# Substitutions in a minibinder against UPF0386 protein HNE_3437

The target is UPF0386 protein HNE_3437 from Hyphomonas neptunium.

Target sequence: MDISRAEQRILHLLAQGGRIDLVRDEAGKLTDAHCYSRDGWRYTGLDMALFRKLKRRRTIASERGQPYRITRRGLQLVRSQPDNC

Starting binder, 93 residues: GEEREAYRLLRPLFEEAERYYREGDREELYQIADAITDRLEELADSGDGPRSRAARAFISALLAEQGLSAEDYDRLDEVTPAEFLEFLGRRFR

Modelled complex:
């Protein structure tokens, strides 16, 4: 199973303790997903398409809605890829 | 049809969402909406069993009512909580 460099970068940040929060407008429409590092800086390489892809691959999950964090499957997948750090 | 089975399976979550919406608890509503979306997607991807088929039928019916492709399950999260609750009331009441 291959993951893109973009997916790997996000999963790496989440593995370090980051999270993903969802953004909704005033009507409640989901408009964005924001990736934060453990230290709280925002990584701007996440968009909704990538968020949905990571979720469908079961590499991220939430307990009861946001925040989303890396899963055990996500951790295993990152460890099986060449080290880019 | 099969979409009603998914409604039955998730009824406690739907009732919780309706309460949050009615009471104006926006943050809780958004969190439960995310959880419901995740649960439906998880069920839809869980194989070929009756629960998976029910979840897929539910998602397809919801997307079709929103004028979206019934096959594009990634667009489930484009449905607002208000639209979702309106669909529930219209379809299952």
């Amino acid at each position: 199973m291959d993951i893109s460099r973009a997916e790997q970068r996000i999963l790496h940040l989440l593995a370090q303790g980051g999270r993903i929060d969802l953004v909704r407008d005033e009507a409640g429409k989901l408009t964005d997903a924001h990736c934060y590092s453990r230290d709280g800086w925002r990584y701007t390489g996440l968009d909704m398409a990538l968020f949905r892809k990571l979720k469908r691959r079961r590499t991220i999950a939430s307990e009861r809605g946001q925040p989303y964090r890396i899963t055990r499957r996500g951790l295993q997948l990152v460890r099986s890829q060449p080290d880019n750090c | 049809g099969e979409e009603r089975e998914a409604y039955r399976l998730l009824r406690p979550l739907f009732e919780e969402a309706e309460r949050y919406y009615r009471e104006g608890d926006r943050e809780e509503l958004y969190q439960i909406a995310d959880a419901i979306t995740d649960r439906l997607e998880e069920l839809a991807d869980s194989g070929d069993g009756p629960r998976s088929r029910a979840a897929r039928a539910f998602i397809s019916a919801l997307l079709a009512e929103q004028g979206l492709s019934a096959e594009d399950y990634d667009r489930l999260d484009e449905v607002t909580p208000a639209e979702f609750l309106e669909f529930l009331g219209r379809r299952f009441r």

All structures and binding changes described here come from computer prediction, and none has been measured at the bench.

## Helix 2 and the target's loop around G65

The first design makes the substitution A35→S in the binder's helix 2, where alanine rests against target R64. Predicted binding is reduced. Serine trades that contact for a hydrogen bond to the backbone of target G65, which may not repay the cost of taking a hydroxyl out of water. The starting binder remains the current lead.

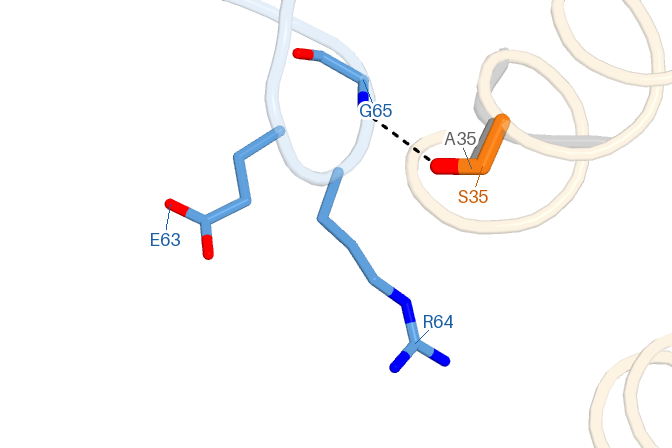
A35→S near target E63, R64 and G65, with the old side chain in gray, the new one in orange and target residues in blue. Dashes in these pictures mark polar contacts in a single prediction; only those that persist from model to model count as bonds in the text.

Next door, D34→I replaces an aspartate that touches target L22 and G65 and forms a salt bridge with R24. This design is expected to be a stronger binder, and it becomes the current lead. Isoleucine gives up the salt bridge but lies against target L22, G65 and Y68. Elsewhere, binder Q31 settles against target G65, and binder D45 pairs with target R58. A patch lined by leucine and tyrosine probably suits a hydrocarbon better than a partly buried charge.

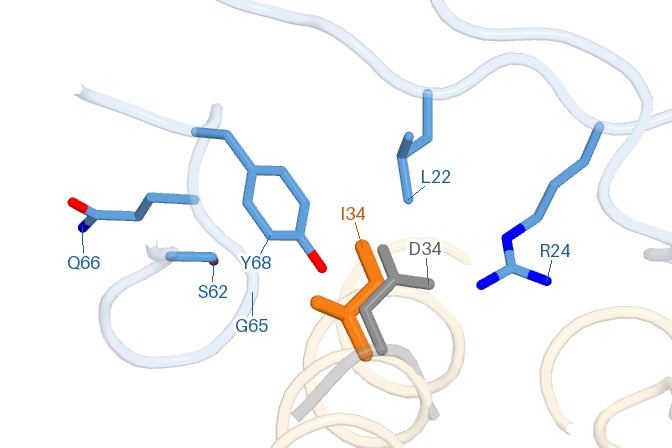
D34→I among target L22, R24, G65 and Y68.

## The face opposite target K55, R56 and R58

E42→Y and D45→E come together, farther along helix 2. E42 only grazes target R58, while D45 makes salt bridges with target R56 and R58. Predicted binding is essentially unchanged, so neither is kept. Tyrosine leans on R58, and the longer glutamate only brushes the arginines. A gain may offset a loss, or both positions may matter little.

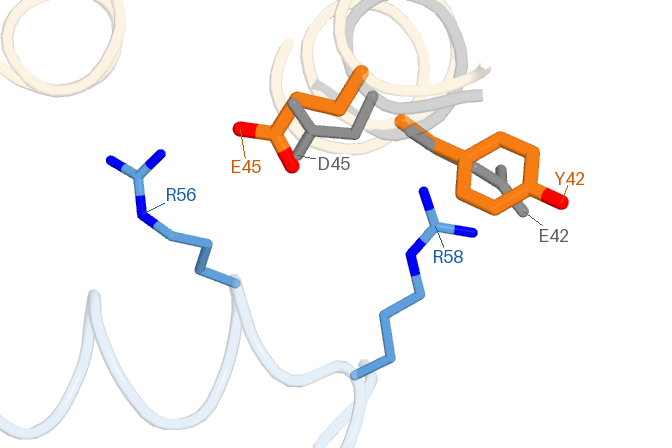
E42→Y and D45→E beside target R56 and R58.

The next design combines D38→T and E41→K. Both original acids form salt bridges with target K55. D38 also touches and hydrogen-bonds to target Y68, and E41 has a backbone hydrogen bond with target R58. Computed binding goes down sharply, and the pair is dropped. The binder can no longer be placed reliably. Removing both acids while adding a positive charge near K55 is a plausible cause, though the blame cannot be divided.

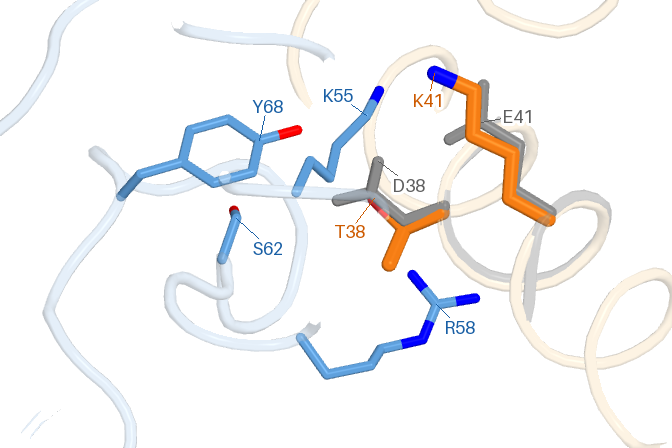
D38→T and E41→K laid onto the earlier design's pose, near target K55, R58 and Y68.

D38→A alone removes the carboxylate that links target K55 and Y68. The modelled interface deteriorates, and D38 stays. Alanine makes no lasting contact with the target. Binder D77, on helix 4, picks up a salt bridge with K55, while binder D45 loses its bridge to target R56. Another acid apparently cannot make up for one that engages both lysine and tyrosine.

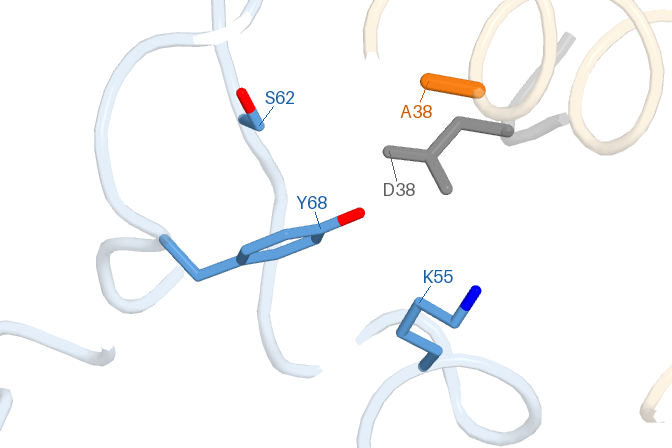
D38→A with target K55, S62 and Y68.

T37→E changes a helix 2 residue that just reaches target K55, and is paired with I59→L in helix 3, which has no regular target contact. The result is expected to be a much weaker binder and is set aside. Neither new side chain engages the target, and binder D38 no longer lies against target Y68. The contacts do not explain so large a drop, although a disturbance within the binder is possible.

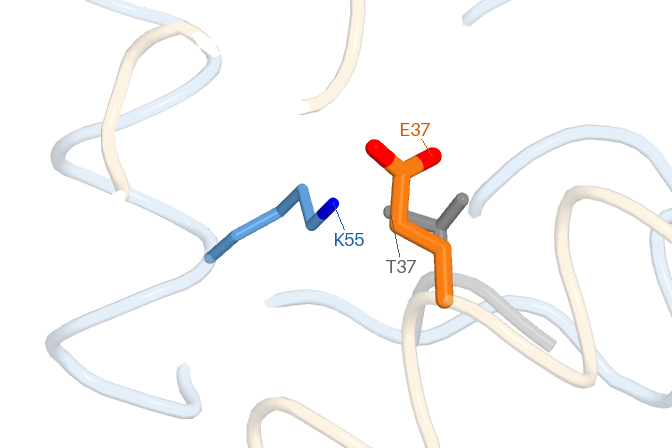
T37→E next to target K55.

With D38→R, a long, positive side chain replaces the acid that holds target K55 and Y68. Predicted binding is greatly reduced, and the current lead stands. No dependable arrangement of the complex emerges. Arginine does more harm than alanine, probably because it adds crowding and repulsion from K55 to the loss of the acid.

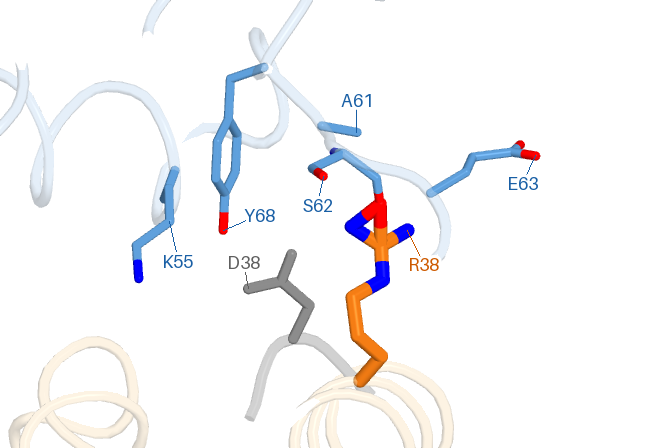
D38→R near target K55, S62 and Y68.

A35→Y and D74→S span helices 2 and 4. A35 touches target R64, while D74 forms a salt bridge with target R56 and meets R52 through side-on contact and a backbone hydrogen bond. The modelled interface deteriorates badly, so both are discarded. Tyrosine still touches R64, but serine retains only a faint contact with R52. Binder D38 stops resting on target Y68, and binder D45 parts from target R56. Losing acidic partners for R56 may be responsible, as may the tyrosine's bulk.

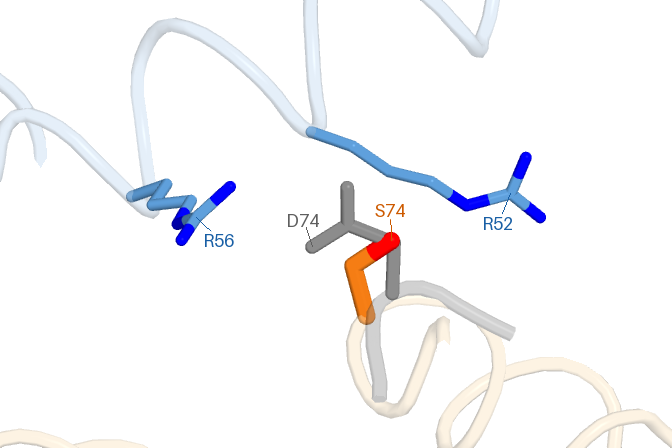
D74→S beside target R52 and R56.

## Along helix 2 and across to helix 4

Q31→R and E41→Q alter the binder on either side of I34 and D38. Q31 lies against target G65, and E41 has its salt bridge with target K55 and backbone hydrogen bond with R58. Computed binding goes up, and this design is now the current lead. Arginine keeps the G65 contact, and glutamine holds K55 by a hydrogen bond. Binder E78 gains a backbone hydrogen bond with target K29, while the binder's A35 and D45 lose their links to target R64 and R56, respectively. A neutral partner for K55 may suffice with D38 nearby, but neither substitution can be credited separately.

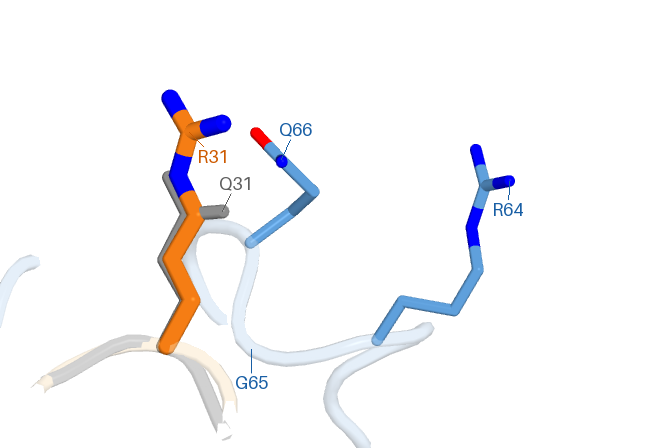
Q31→R with target R64, G65 and Q66.

R31→H is then combined with D45→E. The arginine rests on target G65, and D45 by now only skims target R56 and R58. Predicted binding is reduced, and the pair is not retained. Histidine still meets G65, while glutamate has no persistent contact. Since D45 was contributing little contact, histidine is the likelier cause, though it is not tested alone.

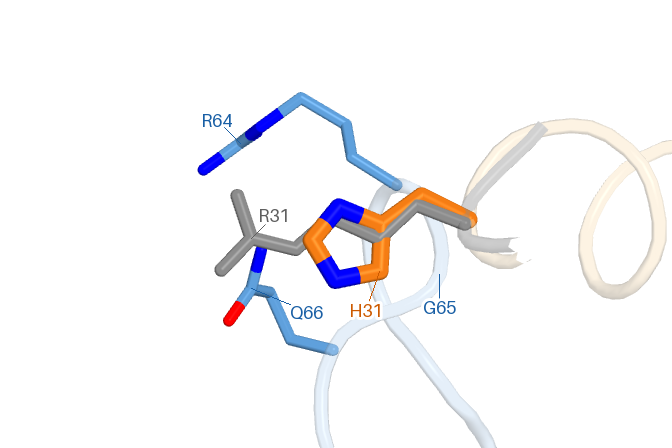
R31→H facing target R64, G65 and Q66.

Y30→F removes the hydroxyl from a ring lying against target R24 and G28, while D38→H replaces the partner of target K55 and Y68. Computed binding falls steeply, leaving the current lead in place. The binder's position becomes uncertain. Loss of D38 would fit the other results at that position, but the phenylalanine's share is unknown.

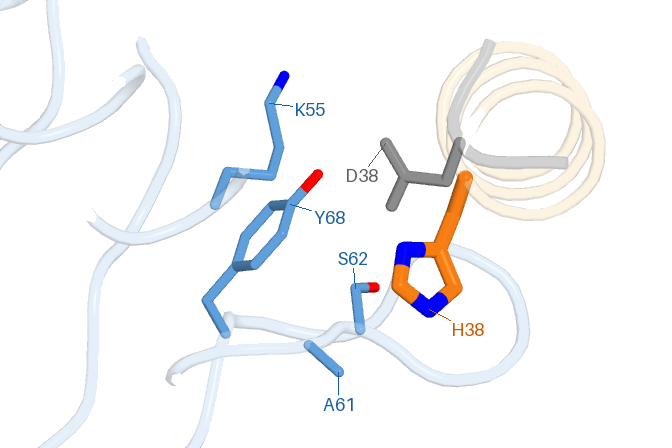
D38→H near target K55, S62 and Y68.

R26→L changes an arginine early in helix 2 that has only a glancing contact with target E26. The modelled interface is about as good as before, and the substitution is not adopted. Leucine stays clear of the target, and binder P81 slips off target G28. Position 26 seems too peripheral to count for much.

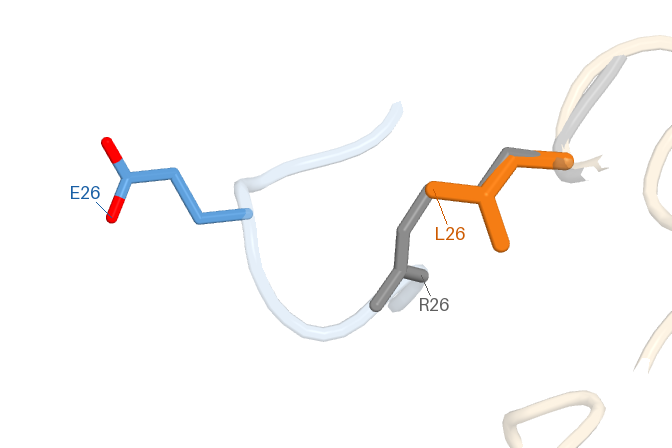
R26→L and target E26.

Y30→W enlarges the ring against target R24 and G28, and D74→N neutralizes the acid paired with target R56. This design is expected to be a weaker binder, so Y30 and D74 stay. Tryptophan keeps the same neighbors, while asparagine has a backbone hydrogen bond with target R52 instead of the salt bridge. The binder's A35, D45 and T80 gain contacts with target R64, R56 and A27, respectively, but binder E78 loses its bond with target K29. The missing charge at 74 may outweigh these gains, although tryptophan could also contribute.

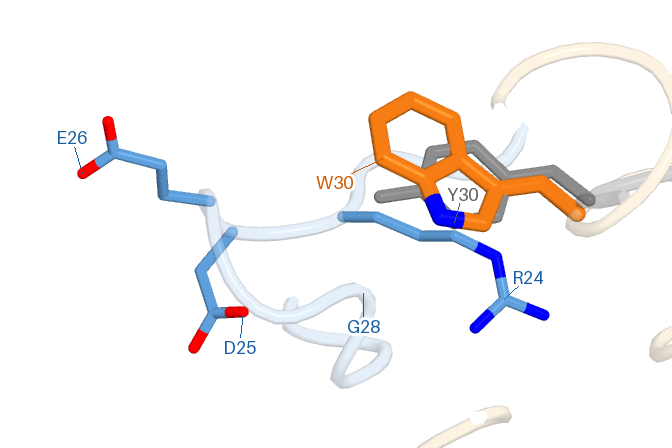
Y30→W against target R24, E26 and G28.

Q41→N shortens by one methylene the amide that hydrogen-bonds to target K55. Computed binding goes down, and glutamine is kept. Asparagine makes no sustained contact, and the bond between binder E78 and target K29 disappears. The chemical group is the same, so insufficient reach is the likely explanation.

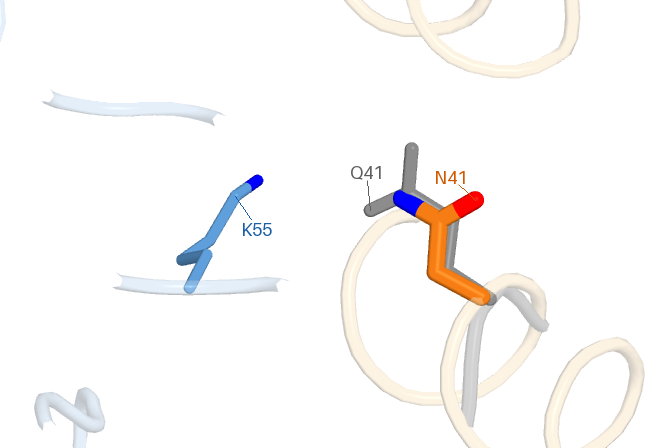
Q41→N opposite target K55.

R31→A and Q41→L put nonpolar side chains in place of the residues touching target G65 and K55. Predicted binding is reduced, and neither goes forward. Alanine scarcely reaches target R64 and G65, and leucine lies against target R56 instead of bonding to K55. Binder D45 recovers its salt bridge with R56, but binder E78 lets go of target K29. Either the lost reach at 31 or the lost polarity at 41 could account for the decline.

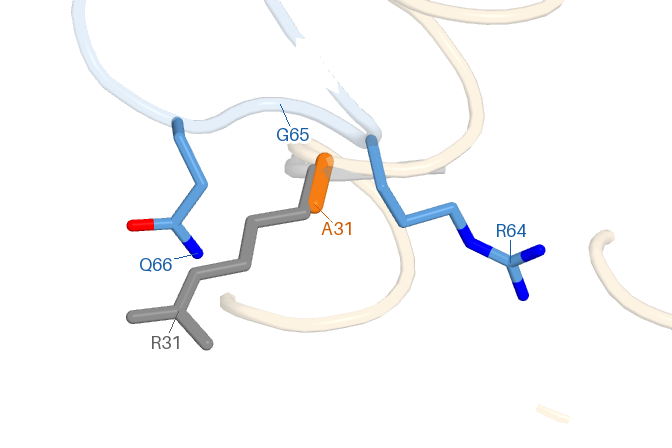
R31→A near target R64, G65 and Q66.

R31→F alone puts an aromatic ring where arginine meets target G65. The modelled interface deteriorates, so R31 remains. Phenylalanine also touches G65, but the binder's E78 and P81 lose their contacts with target K29 and G28. As with histidine, a rigid ring may fit this loop less well than a long, flexible side chain.

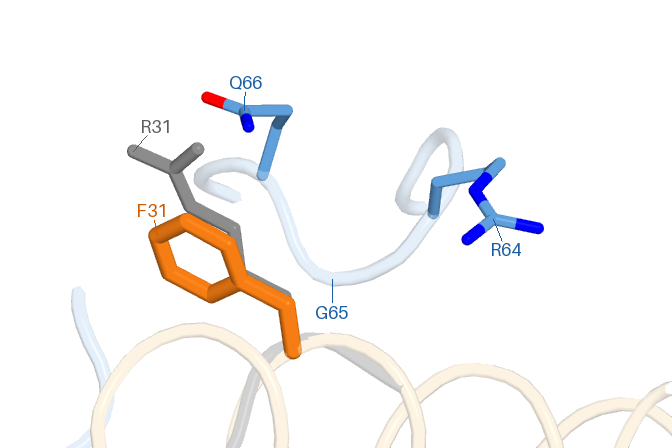
R31→F beside target R64, G65 and Q66.

## The patch around target L22

I34→F enlarges the hydrophobic residue seated against target L22, G65 and Y68. This is expected to be a far weaker binder, and isoleucine is retained. The ring keeps L22 and Y68 but exchanges G65 for target L30. The binder's Y30, A35 and E42 gain contacts with target E26, R64 and R58, respectively, while its E78 and T80 lose theirs with target K29 and G28. The ring is probably too large for the patch and shifts the binder.

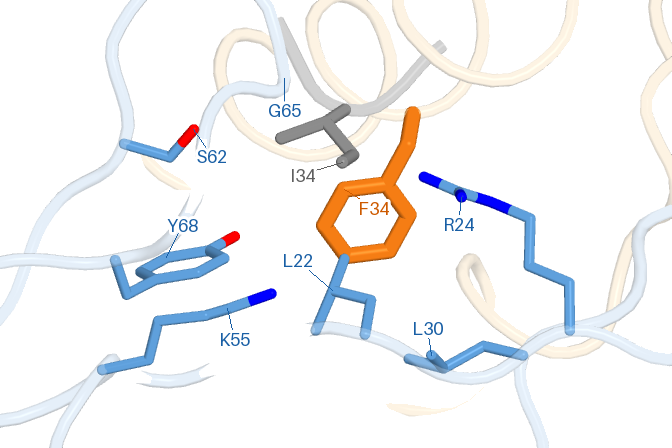
I34→F among target L22, L30, G65 and Y68.

## The interface as a whole

The best design carries Q31→R, D34→I and E41→Q. Its predicted binding is greatly improved over the starting binder, and its interface is modelled with confidence.

Final sequence: GEEREAYRLLRPLFEEAERYYREGDREELYRIAIAITDRLQELADSGDGPRSRAARAFISALLAEQGLSAEDYDRLDEVTPAEFLEFLGRRFR

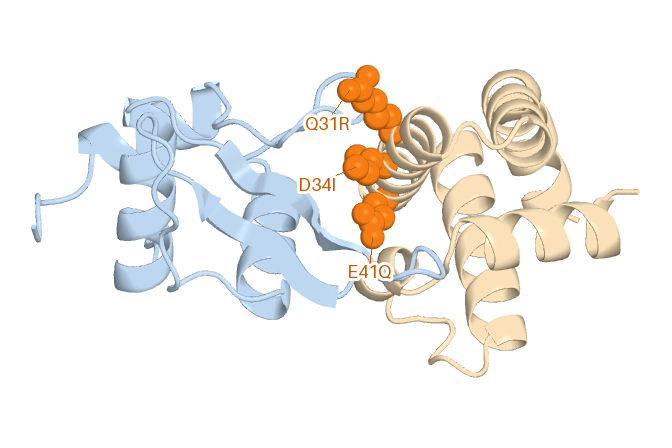
The final complex, with the target in pale blue, the binder in pale orange and the side chains that differ from the start as orange spheres.

The predictions favor a binder whose helix 2 presents a medium-sized hydrophobic residue, I34, to target L22, G65 and Y68, followed one turn later by D38, an acid serving both target K55 and Y68. They favor a polar side chain at 41 long enough to reach K55, and arginine over phenylalanine at 31, against target G65.

Around this center, binder Y30 covers target R24 and G28, and the binder's T80 and P81 also meet G28. On helix 4, D74 pairs with target R56, and D77 and E78 with target R52. These acids look worth preserving, although D74 is changed only alongside other substitutions and the other two are untested. Binder positions 26, 42 and 45 offer no predicted gain with the residues tried.

The predictions argue against replacing D38, especially with a positive charge, and against a bulky ring at 34, serine at 35 or a shortened amide at 41.